# Designing a minibinder for a DUF2267 protein

A lone tyrosine stands among the leucines, alanines and lysines of a mostly helical site on our target, a DUF2267 domain-containing protein from Corynebacterium.

Target sequence: MANLSQLLEQPTRDAVVADLAAFAEDTIASQSGLTGMALKGTVAAAKKVDGAVVAKGIGKLLPDILGDLQPYWQDFEASGQTDFGAFLQPRAQDVTDSIMAVADRNAESINVAALSKAYSSLRGKAAKFVTPVVPELGRIIAAHM

Starting binder: MGYFILLIILLFLSENFKGSKKFDRKLEKLMEILAAEDDENEEETMEAAAEEIKEMVEAISSQ

Backbone model:
Amino acid sequence: MANLSQLLEQPTRDAVVADLAAFAEDTIASQSGLTGMALKGTVAAAKKVDGAVVAKGIGKLLPDILGDLQPYWQDFEASGQTDFGAFLQPRAQDVTDSIMAVADRNAESINVAALSKAYSSLRGKAAKFVTPVVPELGRIIAAHM
Amino acid sequence: MGYFILLIILLFLSENFKGSKKFDRKLEKLMEILAAEDDENEEETMEAAAEEIKEMVEAISSQ
């Protein structure tokens, strides 16, 4: 049995983060209309400040995300199934709850009250949009195992 | 995924943010935009939130 924490070893860690960042950006790039253009423009503006902004955000969360996924990975391997994403699909809400808890823990370091409140507002909108992507998150992780 | 990537960008801003009345006003506007709990307008809400966050990021990059 493999432990997901092996994905935190280089160069694998950088590859996992890059794949997750590319998936996130591809998802918003496929969004049509004014919403898609606005999202792409905002990401582009953020990348002018730091080209690795998406990757750094994902990398900061990755150790805790993998730790929370470990019990699911162990159950998956015991099940004999071959598609971790499909295994996670009926469990997607629980996985979403874990991902959002990781983000919330990282947000505890926000020192500016107005920014912390803005985070809470955005977080309230974000959670329901994570659940549909949980299967692909699992597949990306599994591909590096 | 749109809101989640905006959330990531907001966390990134927290490392570079130097509080000001201008940024506080933009954050208040962002919170007003996000206070709409009407799913029928979710795309418009996401668009407006993205534009407000973009303005905040652009202000930092011009420092």
């Amino acid at each position: 049995m493999a432990n997901l924490s092996q994905l935190l070893e280089q160069p694998t860690r950088d590859a996992v983060v890059a794949d997750l960042a590319a998936f996130a950006e591809d998802t918003i790039a496929s969004q049509s209309g004014l919403t898609g253009m606005a999202l792409k423009g905002t990401v582009a503006a953020a990348k002018k400040v730091d080209g690795a902004v998406v990757a750094k955000g994902i990398g900061k969360l990755l150790p805790d995300i993998l730790g929370d996924l470990q019990p699911y990975w162990q159950d998956f391997e015991a099940s004999g199934q071959t598609d971790f994403g499909a295994f996670l699909q009926p469990r997607a809400q629980d996985v979403t709850d874990s991902i959002m808890a990781v983000a919330d823990r990282n947000a505890e370091s926000i020192n500016v009250a107005a920014l912390s409140k803005a985070y809470s507002s955005l977080r309230g909108k974000a959670a329901k949009f994570v659940t549909p992507v949980v299967p692909e998150l699992g597949r990306i992780i599994a591909a590096h195992m | 995924m749109g809101y989640f990537i905006l959330l990531i960008i907001l966390l990134f801003l927290s490392e570079n943010f130097k509080g000001s009345k201008k940024f506080d006003r933009k954050l208040e506007k962002l919170m007003e935009i996000l206070a709409a709990e009407d799913d029928e307008n979710e795309e418009e809400t996401m668009e407006a939130a993205a534009e407000e966050i973009k303005e905040m990021v652009e202000a930092i990059s011009s420092q």

The 63-residue binder lays its hydrophobic first helix against the site, with its second and third helices alongside. Every structure and binding effect here is computed, not measured. Each step mutates the reference, meaning the best design so far, and is judged against it.

## Step 1: E47R

Problem: Binder Glu47, in helix 3, rests on target Leu34. Say whether E47R raises predicted binding.

Solution: It does, and Arg47 joins the reference. It touches target Thr35 as well as Leu34, so its longer side chain probably covers more surface.

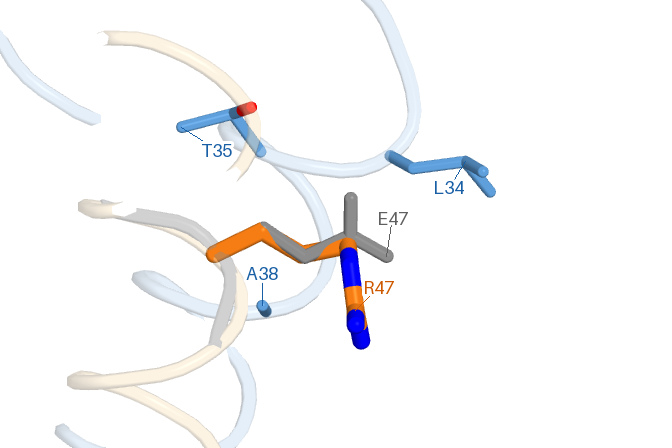
E47R near target Leu34, Thr35 and Ala38, with the old side chain gray, the new one orange and target residues blue. These views use one predicted model apiece and draw its polar contacts as dashes; a bond that most other predictions lack is treated as absent in the text.

## Step 2: D39N

Problem: The binder's loop residue Asp39 has no stable target contact in the reference. If we make D39N, do we lose affinity?

Solution: No, predicted affinity is kept, and the reference stands. Asn39 finds no lasting partner either, so the charge seems dispensable.

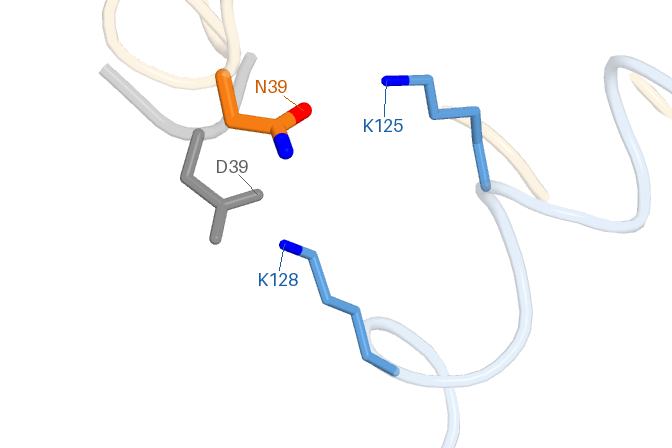
D39N near target Lys125 and Lys128.

## Step 3: Y3F+L11F+M31N

Problem: In binder helix 1, Tyr3 touches target Leu122, Lys125, Ala126 and Phe129, and Leu11 touches Ala107 and Tyr119. Binder Met31, in helix 2, lies on target Lys117 and Ala118. Is Y3F+L11F+M31N a weaker or stronger partner?

Solution: Stronger, by prediction, and all three mutations carry forward. Phe3 keeps target Ala126 and Phe129, while Phe11 meets Asn106. Asn31 retains methionine's contacts and hydrogen-bonds to the backbone of target Ala114 and Ala118. Those bonds may help, but no mutation can take sole credit.

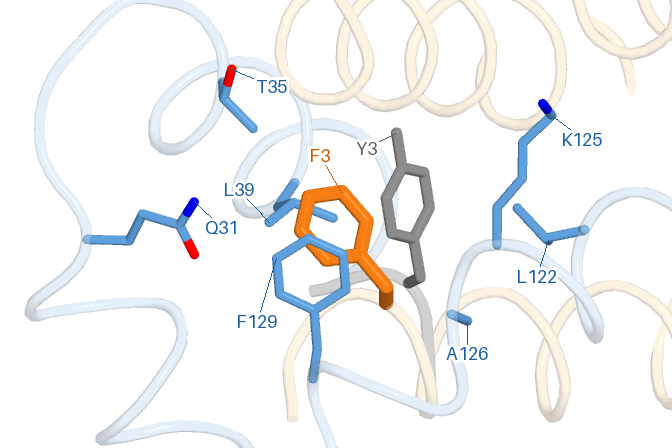
Y3F near target Leu122, Lys125, Ala126 and Phe129.

## Step 4: S14M

Problem: Binder Ser14, late in helix 1, touches target Ile110. Classify the effect of S14M on binding as increased, decreased or unchanged.

Solution: Decreased, in the model, so serine stays. Met14 meets target Leu115 instead, and binder Phe4 loses target Met100 and Val130. Replacing the small polar side chain may unseat the helix.

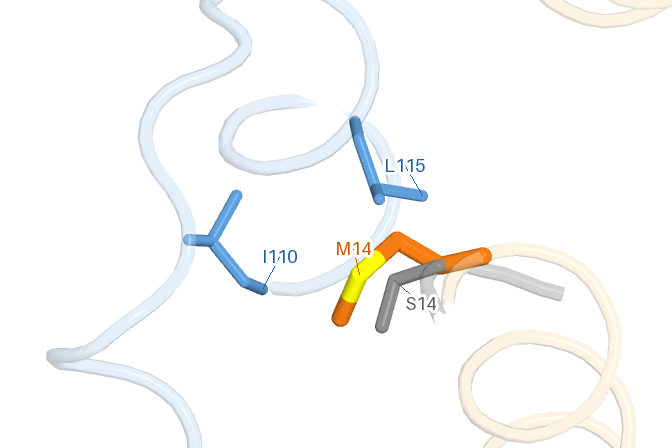
S14M near target Ile110 and Leu115.

## Step 5: L13E

Problem: Binder Leu13, in helix 1, only grazes target Leu115. In your view, is L13E a gain or a loss?

Solution: A large predicted loss, and we discard it. Glu13 reaches target Ile110, but the binder's contacts with Ala24, Val49 and Tyr119 suffer. A charge in such hydrophobic surroundings probably disturbs the whole fit.

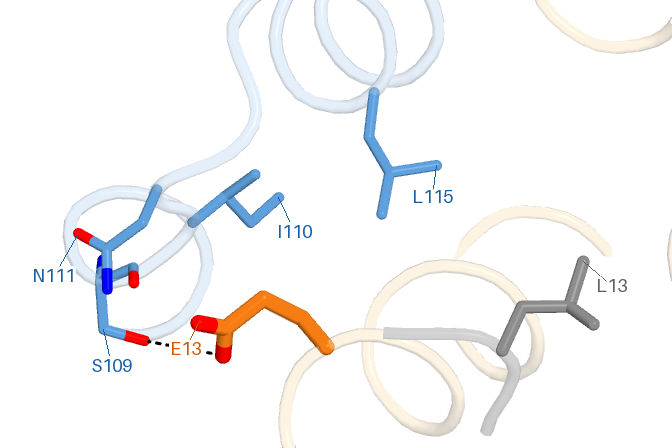
L13E near target Ile110 and Leu115, with the old binder overlaid on the new pose.

## Step 6: N31I

Problem: Binder Asn31 hydrogen-bonds to the backbone of target Ala114 and Ala118. Say whether N31I raises binding.

Solution: It doesn't; it lowers predicted binding, so asparagine stays. Ile31 still lies on target Lys117 and Ala118 but cannot supply the hydrogen bonds, which suggests they matter.

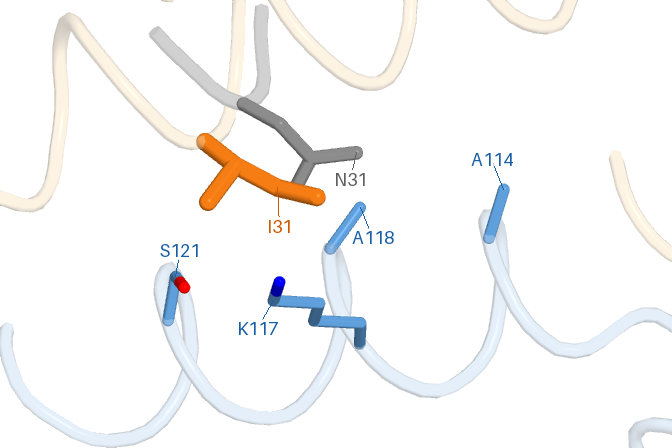
N31I near target Ala114, Lys117 and Ala118.

## Step 7: E43D

Problem: Binder Glu43, in helix 3, touches target Thr35 and shares a backbone hydrogen bond with it. If we make E43D, do we lose affinity?

Solution: No, computed affinity holds level, and the reference is unchanged. Asp43 keeps these contacts and adds a hydrogen bond to Thr35, without evident benefit.

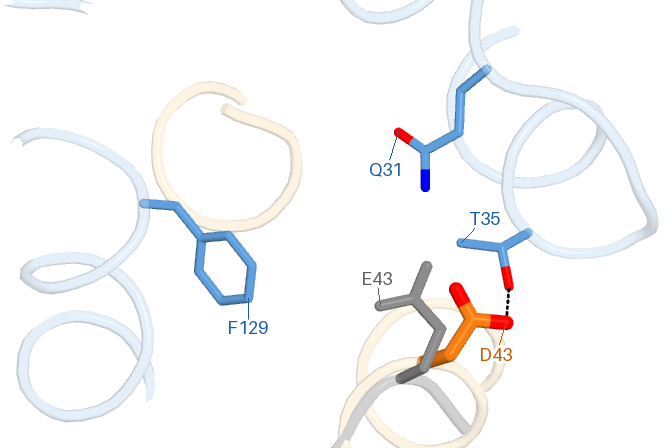
E43D near target Gln31, Thr35 and Phe129.

## Step 8: F17Y+E37S+V57I

Problem: In the binder's loops, Phe17 touches target Val112 and Glu37 has no consistent contact. Binder Val57, in helix 3, sits on target Ala45 and Ala46. Is F17Y+E37S+V57I a weaker or stronger partner?

Solution: Stronger, the prediction says, and all three enter the reference. Tyr17 adds target Leu115, Ser37 hydrogen-bonds to Lys125, and Ile57 keeps both alanines. Fuller packing and the new bond could each contribute.

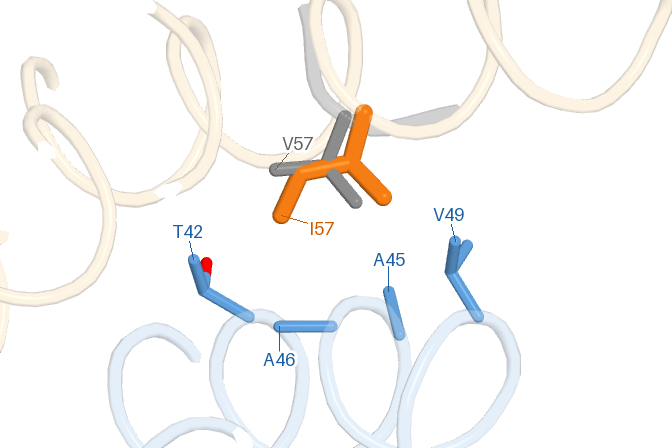
V57I near target Ala45 and Ala46.

## Step 9: L7I

Problem: Binder Leu7, in helix 1, lies against target Tyr119, Leu122 and Arg123. Classify the effect of L7I as increased, decreased or unchanged binding.

Solution: Increased, as modelled, and we keep it. Ile7 has the same partners, while binder Ile8 gains target Gly57 and binder Glu43 gains a hydrogen bond to Thr35. Branching nearer the backbone may seat the helix better.

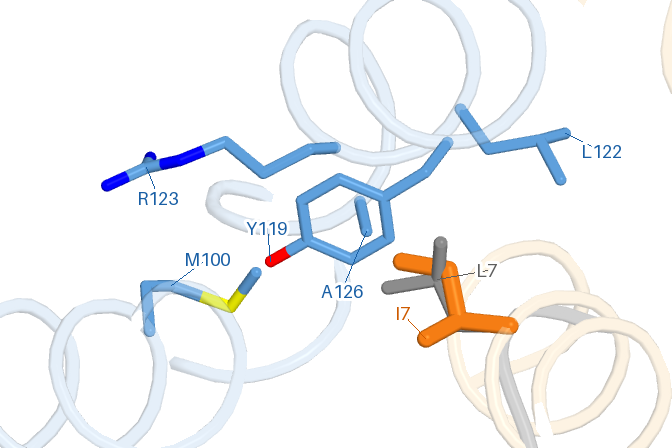
L7I near target Tyr119, Leu122 and Arg123.

## Step 10: E42D

Problem: Binder Glu42, in helix 3, forms a salt bridge with target Lys128. Would you call E42D a gain or a loss?

Solution: Neither; the prediction is a wash, so glutamate stays. Asp42 pairs with target Lys125 and Lys128 and touches Phe129. Extra salt bridges may be worth little where water competes for the charges.

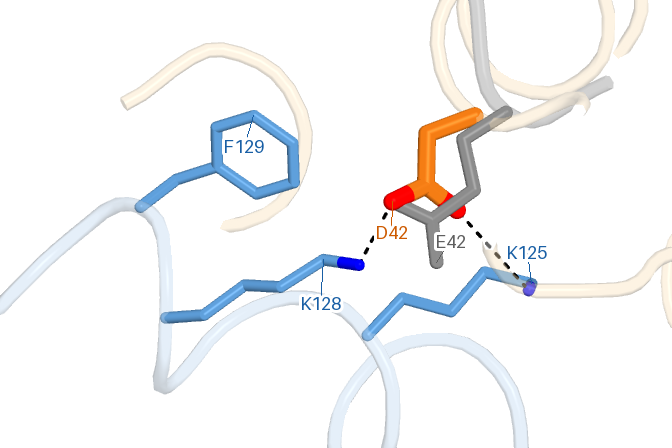
E42D near target Lys125, Lys128 and Phe129.

## Step 11: S37W+M46S+I57W

Problem: Binder Ser37 hydrogen-bonds to target Lys125. In binder helix 3, Met46 covers target Thr35, Leu39 and Phe129, and Ile57 covers Ala45 and Ala46. Say whether S37W+M46S+I57W raises binding.

Solution: It doesn't; predicted binding drops sharply, and none is kept. Trp37 lies on target Leu122 and Lys125, both lost by binder Phe3. Trp57 adds target Val49, while Ser46 merely brushes Thr35. Crowding or the gap left by methionine could be responsible.

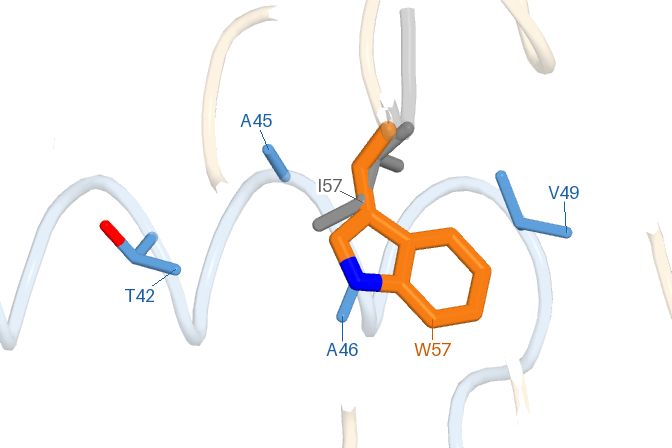
I57W near target Ala45, Ala46 and Val49.

## Step 12: I53L

Problem: Binder Ile53, in helix 3, rests on target Thr42. If we make I53L, do we lose affinity?

Solution: No, expected affinity is about the same, and the reference stands. Leu53 hardly reaches Thr42, but gains and losses along binder helix 1 may balance out.

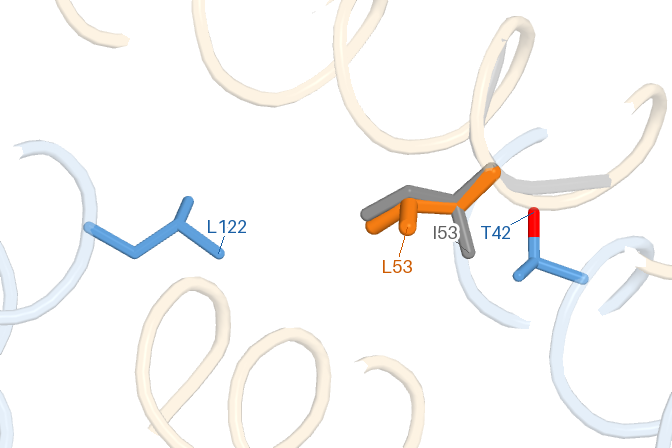
I53L near target Thr42 and Leu122.

## Step 13: I9L

Problem: Binder Ile9, in helix 1, contacts target Thr42, Val43 and Ala46. Is I9L a weaker or stronger partner?

Solution: Neither, as computed, so isoleucine stays. Leu9 keeps only Thr42, yet a similar hydrophobic volume apparently suffices.

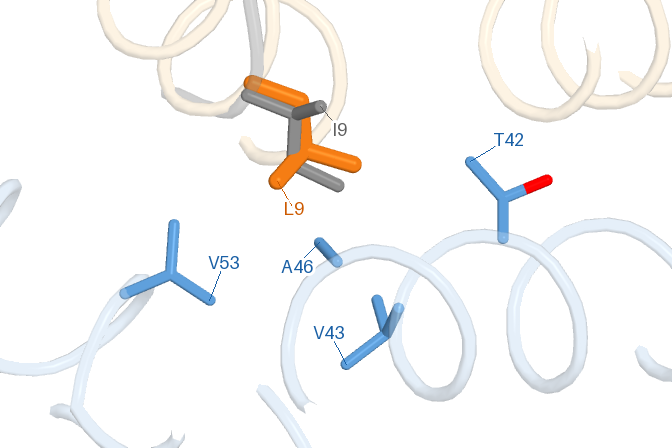
I9L near target Thr42, Val43 and Ala46.

## Step 14: S14A

Problem: Binder Ser14 now only skims target Ile110 and Leu115. Classify the effect of S14A as increased, decreased or unchanged binding.

Solution: Greatly decreased, by prediction, and we reject it. Ala14 settles on target Leu115, and binder Phe4 again loses Met100 and Val130. Since both larger and smaller nonpolar replacements fare worse, the hydroxyl may matter, although serine's own contacts don't show why.

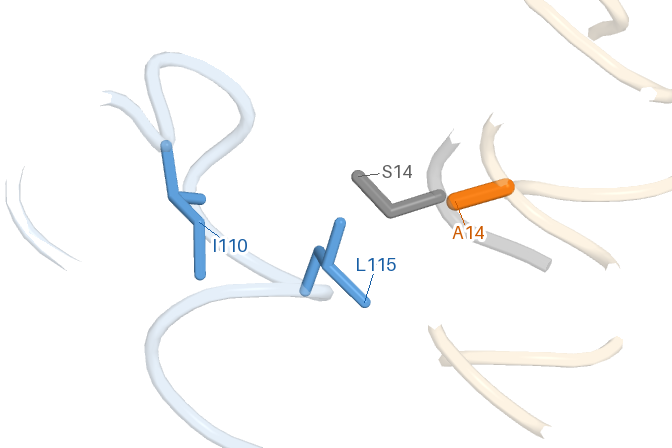
S14A near target Ile110 and Leu115.

## Step 15: F23W

Problem: Binder Phe23, in helix 2, touches target Leu115. Do you judge F23W a gain or a loss?

Solution: A predicted loss, so phenylalanine stays. Trp23 still touches Leu115, but binder Tyr17 no longer does. The larger ring may crowd its neighbor out.

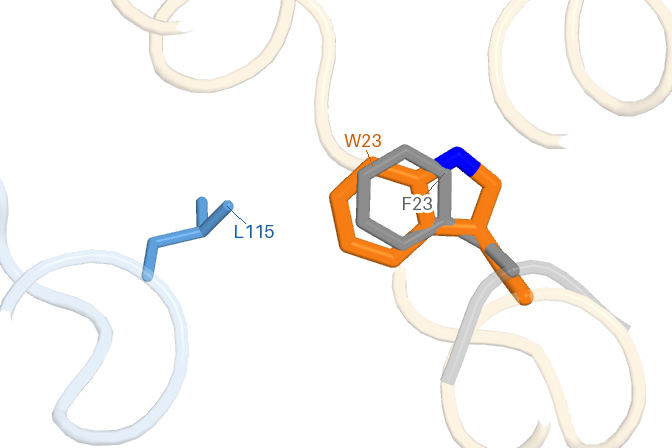
F23W near target Leu115.

## Step 16: E43D

Problem: Binder Glu43 now hydrogen-bonds to target Thr35 through both backbone and side chain. Say whether E43D raises binding in this setting.

Solution: It doesn't; modelled binding is flat, and glutamate remains. Asp43 preserves the bonds and nestles against Thr35, so either acid seems to serve.

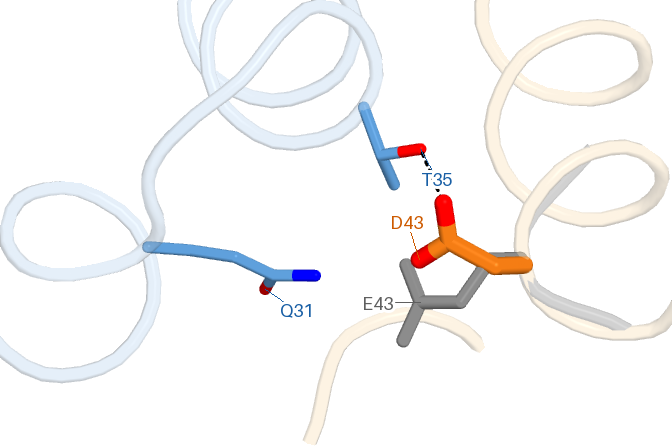
E43D near target Gln31 and Thr35.

## Step 17: I7Q+F11Y+F12L

Problem: In binder helix 1, Ile7 touches target Tyr119, Leu122 and Arg123. Binder Phe11 now contacts target Ala103, Asn106, Ala107, Ile110 and Tyr119, and binder Phe12 covers Val49, Asp50 and Val53. If we make I7Q+F11Y+F12L, do we lose affinity?

Solution: Yes, predicted affinity falls steeply, and the reference stands. Gln7 keeps the same neighbors but brings a polar amide among them. Tyr11 hydrogen-bonds to target Ser109 and reaches Lys60, leaving both alanines, while Leu12 retains only Val53. Poorer hydrophobic packing is a likely cause, though we cannot apportion it.

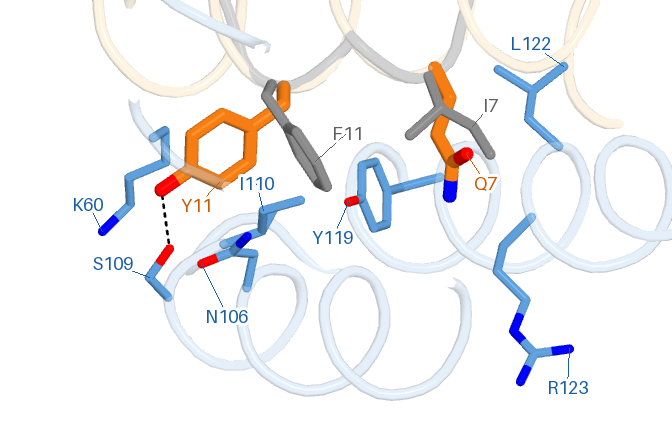
F11Y and I7Q near target Asn106, Ser109, Ile110, Tyr119, Leu122 and Arg123.

## The resulting design

The best design is the reference from step 9, Y3F+L7I+L11F+F17Y+M31N+E37S+E47R+V57I. It is predicted to bind far better than the start, with a confidently modelled interface.

Final binder: MGFFILIIILFFLSENYKGSKKFDRKLEKLNEILAASDDENEEETMRAAAEEIKEMIEAISSQ

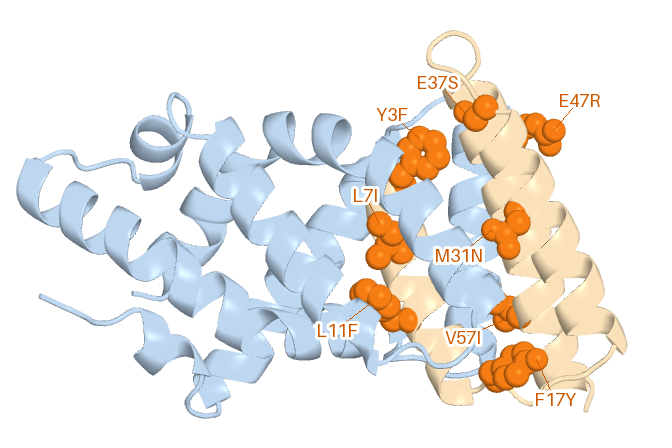
The final complex, with the target pale blue, the binder pale orange and the changed side chains as orange spheres.

## What this target wants

The predictions favor a hydrophobic first helix. Binder Phe3 and Phe4 cover the region around target Phe129 and Met100, Ile7, Leu10 and Phe11 surround target Tyr119, and Phe12 covers target Val49 and Val53. Isoleucine outperforms leucine at binder position 7, while either serves at 9 and 53.

Around that core, the models favor binder Asn31 for bonding to the target backbone, Arg47 over target Leu34 and Thr35, and Ser14 despite its faint contacts. Binder Tyr17, Ser37 and Ile57 have support only as a group. Either acid suits binder positions 42 and 43, and 39 needs no charge.

The predictions advise against glutamate at binder position 13, methionine or alanine at 14, tryptophan at 23 and isoleucine at 31. They also disfavor combining tryptophans at 37 and 57 with serine at 46, or polar groups at 7 and 11 with a smaller residue at 12.